Reading a nanobody interface on the chaperone TorD

The surface this nanobody covers on TorD, a molecular chaperone from Gordonibacter, consists of helices and adjoining loops, with leucines and methionines lying among polar side chains. Every structure here is a model, and every verdict on binding comes from computation rather than experiment.

Target: MVESAEYRCELEQKKSAYALLSSLFLTLPDEELVGSLQALAATPASGDVGMHEIERYARERQGQPVEETLAELARDRVHLMRGVNKNELRPPYESLYVSSPAQGTLGSLNRFYAESGCRMSDDVKDSPDQIGVEFAFMEHLLSEELAALDEGDADRAEEAARTRERFLSQHLGRWAYEYAKEMKAAAQTGFYRGIAVMIMEAA

Starting nanobody: QVQLVESGGGLVQAGDSLRLSCAASGRTESIFLMGWFRQAPGKERERVASILLFNSGTDYADSVKGRFTISRDNAKRTLYLQMNTLKPEDTAVYYCAAIDLVKGVYWGQGTQVTVSS

Predicted structure:
């Protein structure tokens, strides 16, 4: 009972982390994000190292026009995730970080997604190997595991946990930490440096 | 698409305790921080306590540290604020807030806490 409660708490924390990370990689920064940062600047400081970078960034931009902060975040995102110009970071797609052929990597990812009954939103148009899509899948599996635990369905909970472990070993865990290290070194804002730290801790 | 509903406020005497609840409903997947704020008559809204959802990290305003405890029941999607050793200066409308990096900040409608001497 006590061990089960602690395990459940860890799953909830991981689910929240992957949901946040997925959202940040699958959506472009907009005025809503800047509003969230302004609200974050008004809250008590947390103990999380990655959040400290984001909190500092938000506090340092208090009073700055929203458009200016948004432009700064947009430039950094392009620098980290677009991968077009020679000074831009290699973008966050698994097939660019692993030695396997791209078709094989994408096929394996699609089999994982289909096998688990994962239904991507109709609005998601990113490649299956984009890091945000892989984060979304992790969040989905954690949600399935938590739901199964709540229903007392031990077999379904174990299956979700096994699938999560296989997905980490075969996909996300093979490259996400390396991307995050490069992202942290290349980031021009404390916002994306903090996100990079959060990826390194989640991986 | 997130609704926050506070409850548990009331009139109490100095030294008493109260526990506030904030029930969250709707699409909550991208909320990463929840917190309690308060606003006394004629004053600006101020932060009271917050909790990070991905590691349960908490923090408190100096004026309530040691007396108030924030906590969350993920299964019930409910945020709590345990307020002990209440003082007249704690009198305010207490608001629950949730921060979604994509959709901004959600606020509840507030619950009144009145502490008489």
């Amino acid at each position: 009972m006590v061990e089960s409660a602690e395990y459940r708490c860890e799953l909830e924390q991981k689910k929240s982390a992957y949901a946040l990370l997925s959202s940040l990689f699958l959506t472009l920064p907009d005025e809503e994000l800047v509003g969230s940062l302004q609200a974050l600047a008004a809250t008590p400081a947390s103990g999380d190292v990655g959040m400290h970078e984001i909190e500092r960034y938000a506090r340092e931009r208090q009073g700055q026009p929203v458009e200016e902060t948004l432009a700064e975040l947009a430039r950094d995102r392009v620098h980290l995730m677009r991968g077009v110009n020679k000074n831009e970071l290699r973008p966050p797609y698994e097939s660019l970080y692993v030695s396997s052929p791209a078709q094989g990597t994408l096929g394996s990812l699609n089999r994982f997604y289909a096998e688990s009954g994962c239904r991507m939103s109709d609005d998601v148009k990113d490649s299956p190997d984009q890091i945000g899509v892989e984060f979304a899948f992790m969040e989905h599996l954690l949600s399935e595991e938590l739901a199964a635990l709540d229903e007392g369905d031990a077999d379904r909970a174990e299956e979700a946990a096994r699938t999560r472990e296989r997905f980490l070993s075969q996909h996300l865990g093979r490259w996400a930490y390396e991307y995050a290290k490069e992202m942290k070194a290349a980031a021009q804002t404390g916002f994306y440096r903090g996100i990079a730290v959060m990826i390194m801790e989640a991986a | 698409q997130v609704q926050l509903v506070e409850s548990g406020g009331g009139l109490v005497q100095a030294g008493d305790s109260l526990r506030l609840s904030c029930a969250a409903s709707g699409r909550t997947e991208s909320i990463f921080l929840m917190g309690w704020f308060r606003q006394a008559p004629g004053k600006e809204r101020e932060r009271v306590a917050s909790i990070l959802l991905f590691n349960s990290g908490t923090d408190y305003a100096d004026s309530v540290k040691g007396r108030f405890t924030i906590s969350r029941d993920n299964a019930k999607r409910t945020l709590y604020l345990q307020m002990n050793t209440l003082k007249p200066e704690d009198t305010a409308v207490y608001y629950c807030a949730a921060i979604d990096l994509v959709k901004g900040v959600y606020w509840g409608q507030g619950t009144q806490v009145t502490v008489s001497s």

Numbering is sequential along each chain, with no antibody scheme. Substitutions are always in the nanobody. Each mutant is compared with the reference, the best design so far, initially the starting nanobody.

Q: What happens with F32A/G104D, in CDR1 and CDR3?

A: The pair is predicted to destabilize the complex. The nanobody's Phe32 packs against target Leu20, Leu40 and Met51, and its Gly104 backbone hydrogen-bonds to target Ser36. Alanine may leave a hollow, or aspartate may crowd the helix, but the mutant has no reliable placement to inspect.

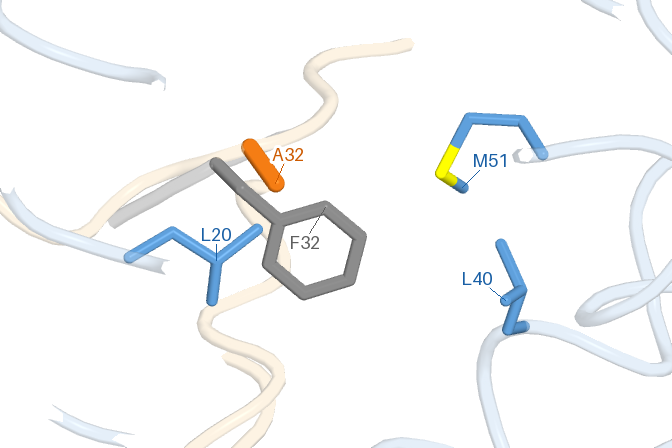
F32A near target Leu20, Leu40 and Met51, with the old side chain gray, the new one orange and target residues blue. Only one of the repeated predictions is pictured each time, with dashes for its possible hydrogen bonds; the text follows the consensus of the predictions, so the two can differ.

Q: How about N55L/D100N, in CDR2 and CDR3?

A: This mutant is predicted to bind more weakly, and its position is uncertain. Leucine cannot reproduce Asn55's hydrogen bond to target Asp48, a plausible cost. Asp100 bonds to target Ser36 through its backbone, which asparagine could also do.

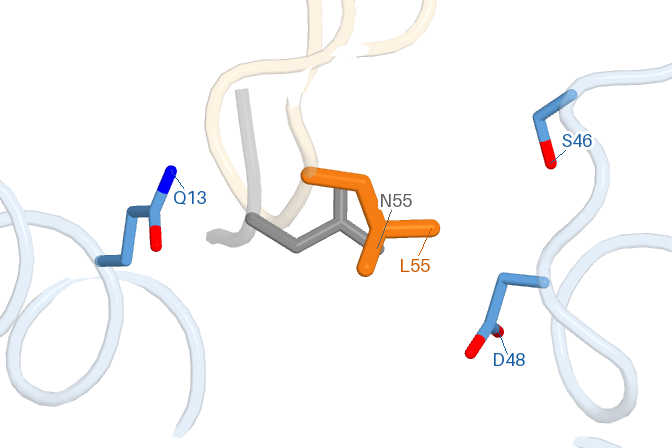
N55L beside target Gln13, Ser46 and Asp48.

Q: And L33A/L53P/K103R, one substitution in each CDR?

A: Weaker binding is predicted, with no dependable model. The nanobody's Leu33 only grazes target Leu40 and Thr43, as Lys103 does target Glu32. Leu53 makes a backbone hydrogen bond to target Ser16. Proline restricts the backbone, but the cause cannot be singled out.

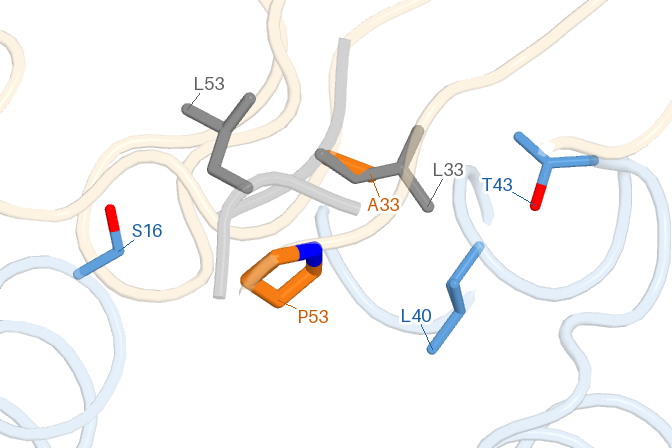
L53P and L33A, overlaid on the reference pose, with target Ser16, Leu40 and Thr43.

Q: What do L101N/V102P do to CDR3?

A: They are predicted to destabilize the complex, whose arrangement is unresolved. Leu101 rests on target Leu20, Leu24 and Leu33, while Val102 makes only glancing contacts. Polar asparagine probably suits that leucine cluster poorly, though proline may also distort the loop.

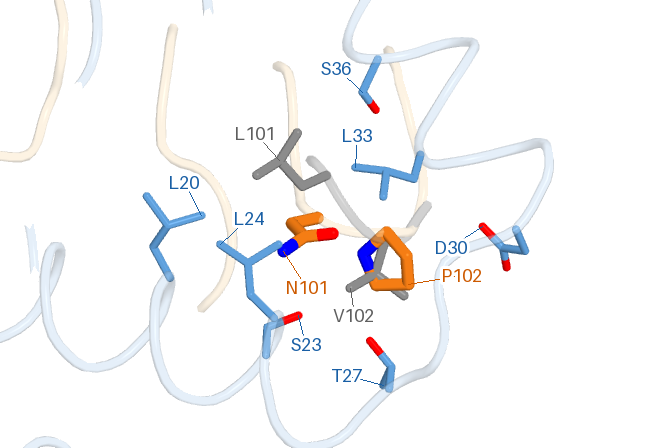
L101N and V102P, overlaid on the reference pose, near target Leu20, Leu24, Thr27 and Leu33.

Q: Suppose we make L33F/F54R/S56F, across CDR1 and CDR2?

A: The prediction is weaker binding, without a trustworthy pose. Phe54 lies against target Ser16, Ala17, Leu20, Asp48, Met51 and Met198, a largely nonpolar site where arginine may be costly to bury. Phenylalanine also cannot keep Ser56's hydrogen bond to target Gln13.

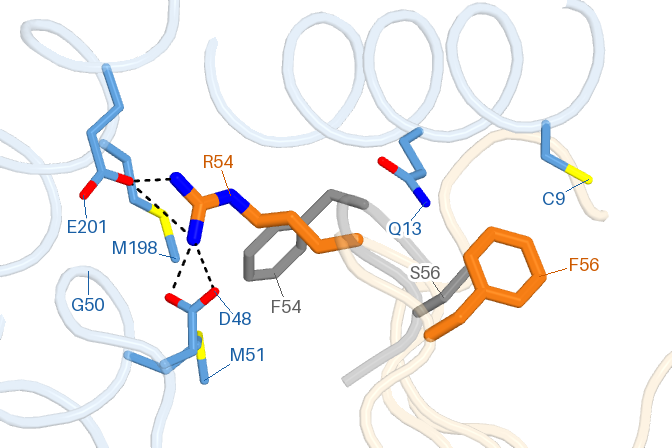
F54R and S56F with target Gln13, Asp48, Met51 and Met198.

Q: Where does L53P/F54Y/V105L, in CDR2 and CDR3, take us?

A: To a complex predicted to be less stable, of uncertain geometry. Tyrosine adds a hydroxyl that may find no partner in Phe54's site, and leucine enlarges Val105, which sits on target Ala39. With proline also present, the blame cannot be divided.

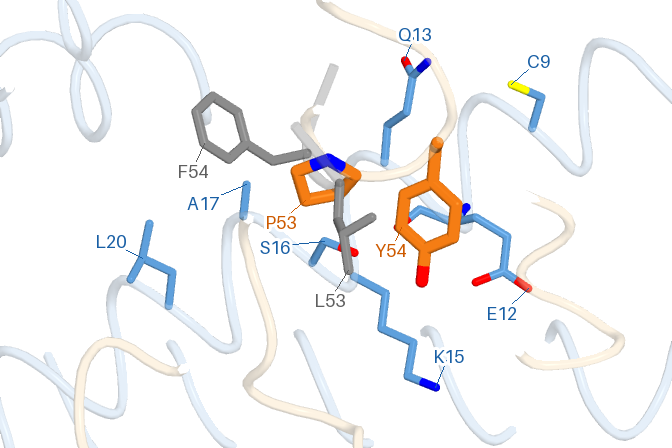
F54Y and L53P, overlaid on the reference pose, near target Ser16, Ala17 and Leu20.

Q: What about E29Y/D100E, in CDR1 and CDR3?

A: These are predicted to weaken binding, and the nanobody is not reliably placed. Glu29 merely brushes target Ala19, and glutamate at position 100 keeps the charge and backbone of aspartate. The old contacts do not explain this result.

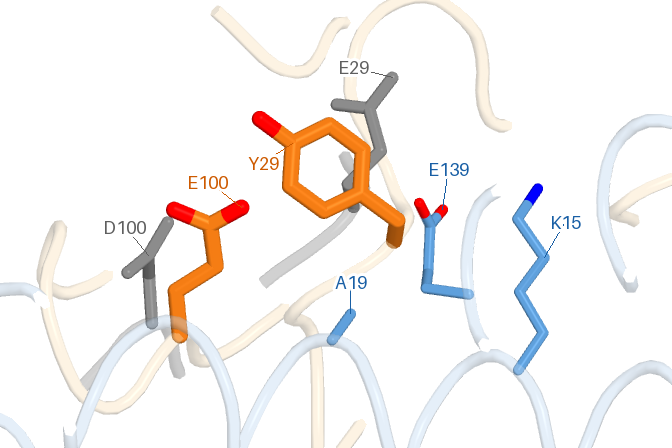
E29Y and D100E with target Lys15, Ala19 and Glu139.

Q: How does CDR2 respond to S50R/F54L/N55H?

A: The trio is predicted to destabilize the complex, leaving its structure in doubt. Arginine adds bulk where Ser50 skims target Pro44, leucine removes the ring at position 54, and histidine may disturb the bond to target Asp48. Any could contribute.

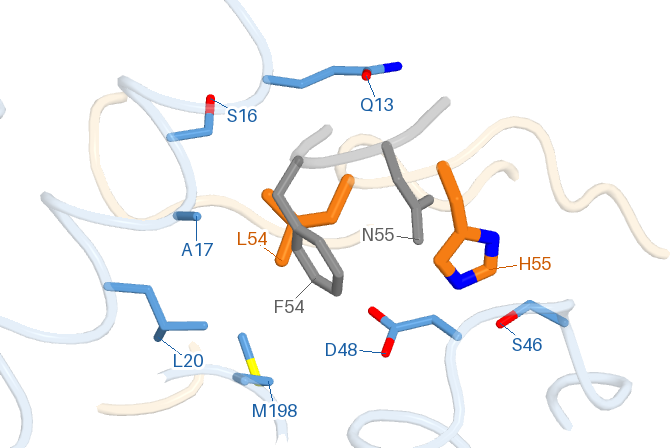
F54L and N55H near target Ser16, Leu20, Asp48 and Met198.

Q: And if we pair F54H/G104Q, in CDR2 and CDR3?

A: Binding is predicted to be weaker, with no convincing placement. Histidine offers a smaller, more polar ring to target Met51 and Met198. Glutamine adds a side chain where Gly104 approaches target Ser36. Both Gly104 replacements so far accompany losses, so crowding is a possibility.

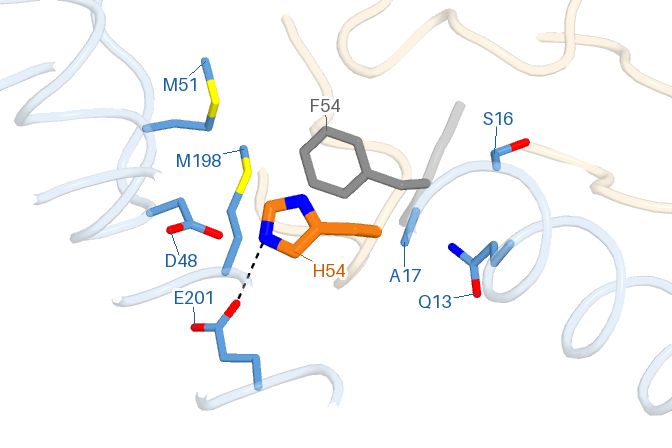
F54H with target Ala17, Asp48, Met51 and Met198.

Q: What follows from S56Q/V105T, in CDR2 and CDR3?

A: Predicted binding is about unchanged, so the reference stays. Glutamine could still hydrogen-bond to target Gln13, and threonine matches valine's shape against target Ala39. The pose is too uncertain to confirm either idea.

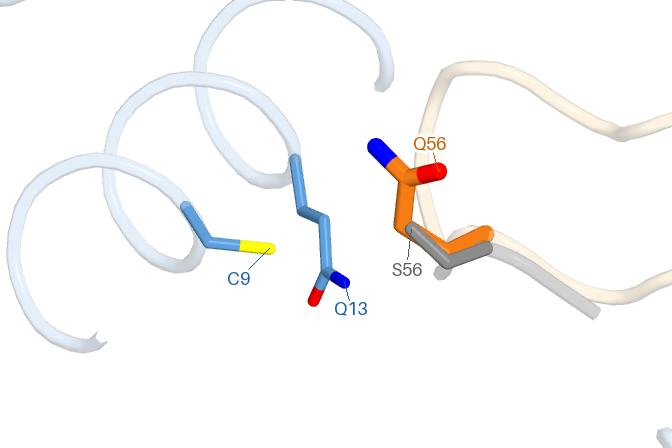
S56Q beside target Cys9 and Gln13.

Q: Now take F32Y/S56Q, in CDR1 and CDR2. What happens?

A: It is predicted to bind more weakly, and no firm pose emerges. S56Q has just appeared in a neutral mutant, so suspicion falls on tyrosine, whose hydroxyl may fit badly among target Leu20, Leu40 and Met51.

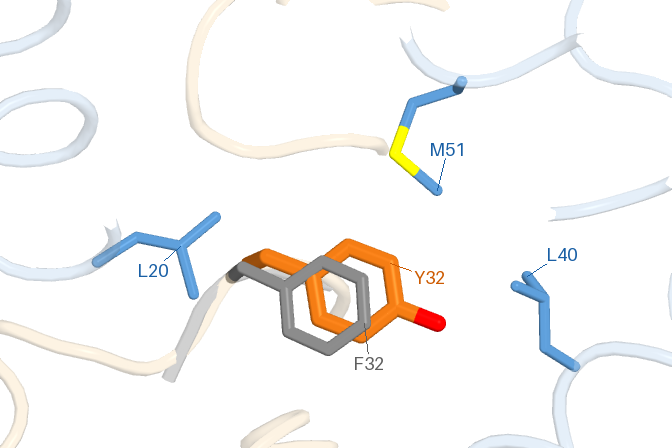
F32Y with target Leu20, Leu40 and Met51.

Q: What is the effect of S50I/D59W in CDR2?

A: Destabilization is predicted, and the new contacts are unknown. Asp59 packs on target Pro44 and Ala45 and hydrogen-bonds to the latter's backbone. Tryptophan may lose that bond, and both larger side chains could crowd this target loop.

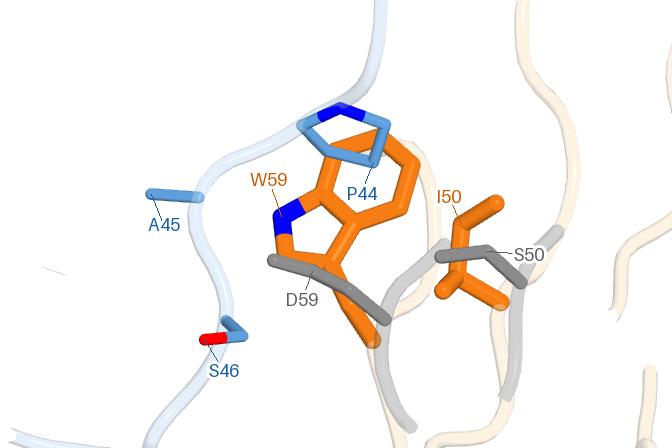
D59W and S50I by target Pro44, Ala45 and Ser46.

Q: How does S50P/G104F, in CDR2 and CDR3, fare?

A: It is predicted to bind more weakly, with an unsettled orientation. Phenylalanine needs far more room than Gly104 near target Ser36, which fits the crowding idea. Proline could equally disrupt the strand around position 50.

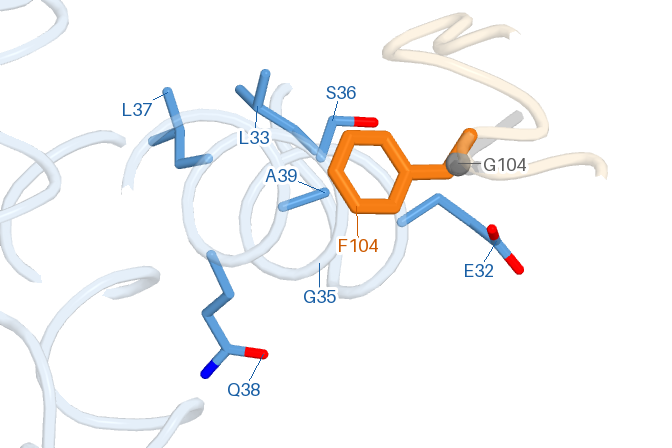
G104F, overlaid on the reference pose, near target Glu32, Ser36 and Ala39.

Q: What does F32L do alone in CDR1?

A: It is predicted to stabilize the complex greatly, and becomes the reference. Leu32 keeps target Leu40 and Met51 but gives up Leu20. In CDR3, Ile99 gains packing on target Leu40, Val102 on Thr27 and Val105 on Ser36.

A compact hydrophobic side chain apparently lets CDR3 settle closer. Alanine may be too small for this site, and the aromatic rings too bulky.

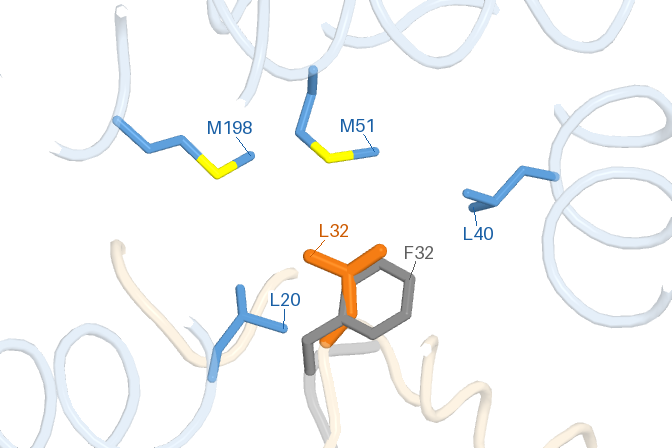
F32L among target Leu20, Leu40, Met51 and Met198.

Q: With Leu32 in place, what about S30A/F54H, in CDR1 and CDR2?

A: The mutant is predicted to bind more tightly, and both substitutions carry forward. Ser30 only skims the target, whereas nonpolar Ala30 packs on its Leu20. His54 retains target Ala17 and Met198 but loses Ser16, Asp48 and Met51. The nanobody's Glu29 gains a backbone hydrogen bond to target Ser23, Leu52 picks up target Asp48, and Val102 loses target Thr27.

F54H earlier accompanied a loss, so its partner substitution or its background probably matters. Neither change here is isolated.

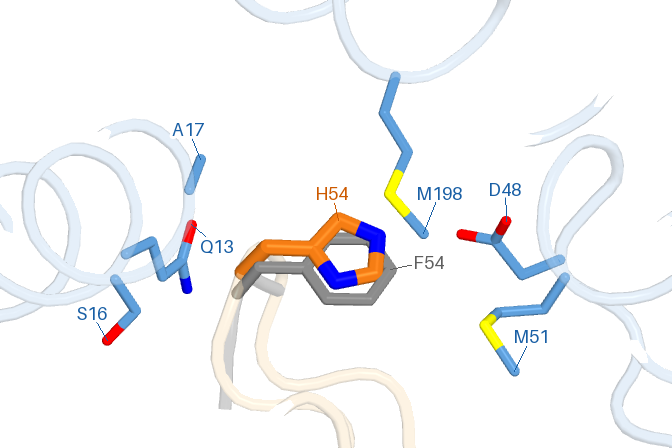
F54H near target Ser16, Ala17, Met51 and Met198.

Q: What comes of adding L53P/G57S/K103R, in CDR2 and CDR3?

A: Together they are predicted to stabilize the complex, giving a new reference. Gly57 has no steady contact, but Ser57 packs against target Asp48. Like their predecessors, Pro53 only brushes target Gln13 and Ser16, and Arg103 target Glu32. Target Leu20 regains the nanobody's Leu32 and loses its Leu101.

Serine's contact may help, though the credit is shared. L53P and K103R, both seen in earlier losses, are evidently acceptable in this setting.

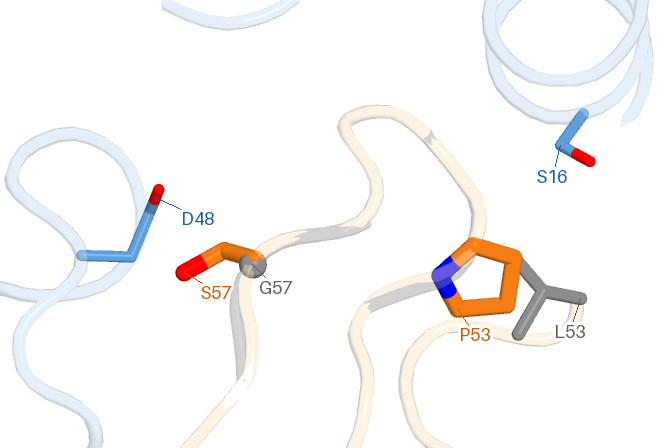
L53P and G57S with target Ser16 and Asp48.

The best design overall carries S30A/F32L/L53P/F54H/G57S/K103R. It is predicted to bind far more tightly than the start, with a confidently modelled interface.

Final nanobody: QVQLVESGGGLVQAGDSLRLSCAASGRTEAILLMGWFRQAPGKERERVASILPHNSSTDYADSVKGRFTISRDNAKRTLYLQMNTLKPEDTAVYYCAAIDLVRGVYWGQGTQVTVSS

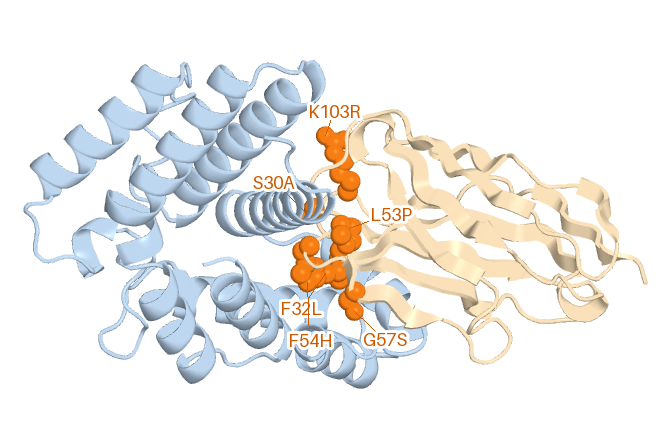
The final complex, with the target pale blue, the nanobody pale orange and the changed side chains as orange spheres.

So what does this target want? The predictions favor, most clearly, leucine at nanobody position 32, against target Leu20, Leu40 and Met51. Other nonpolar side chains extend that packing: Ala30 on target Leu20, Leu52 on Met51, Ile99 on Ala39 and Leu40, and Leu101 on Leu24, Leu33 and Phe191. The nanobody's His54 ring covers target Ala17 and Met198.

Around this core, the models favor polar partners: nanobody Glu29 for target Ser23, Asn55 and Ser57 for Asp48, Ser56 for Gln13, framework Asn74 for Glu12, and the Asp100 backbone for Ser36.

They disfavor aromatic rings at nanobody position 32. More tentatively, since these changes never come alone, they argue against a polar residue at 101, arginine at 54, and replacing Ser50 or Gly104.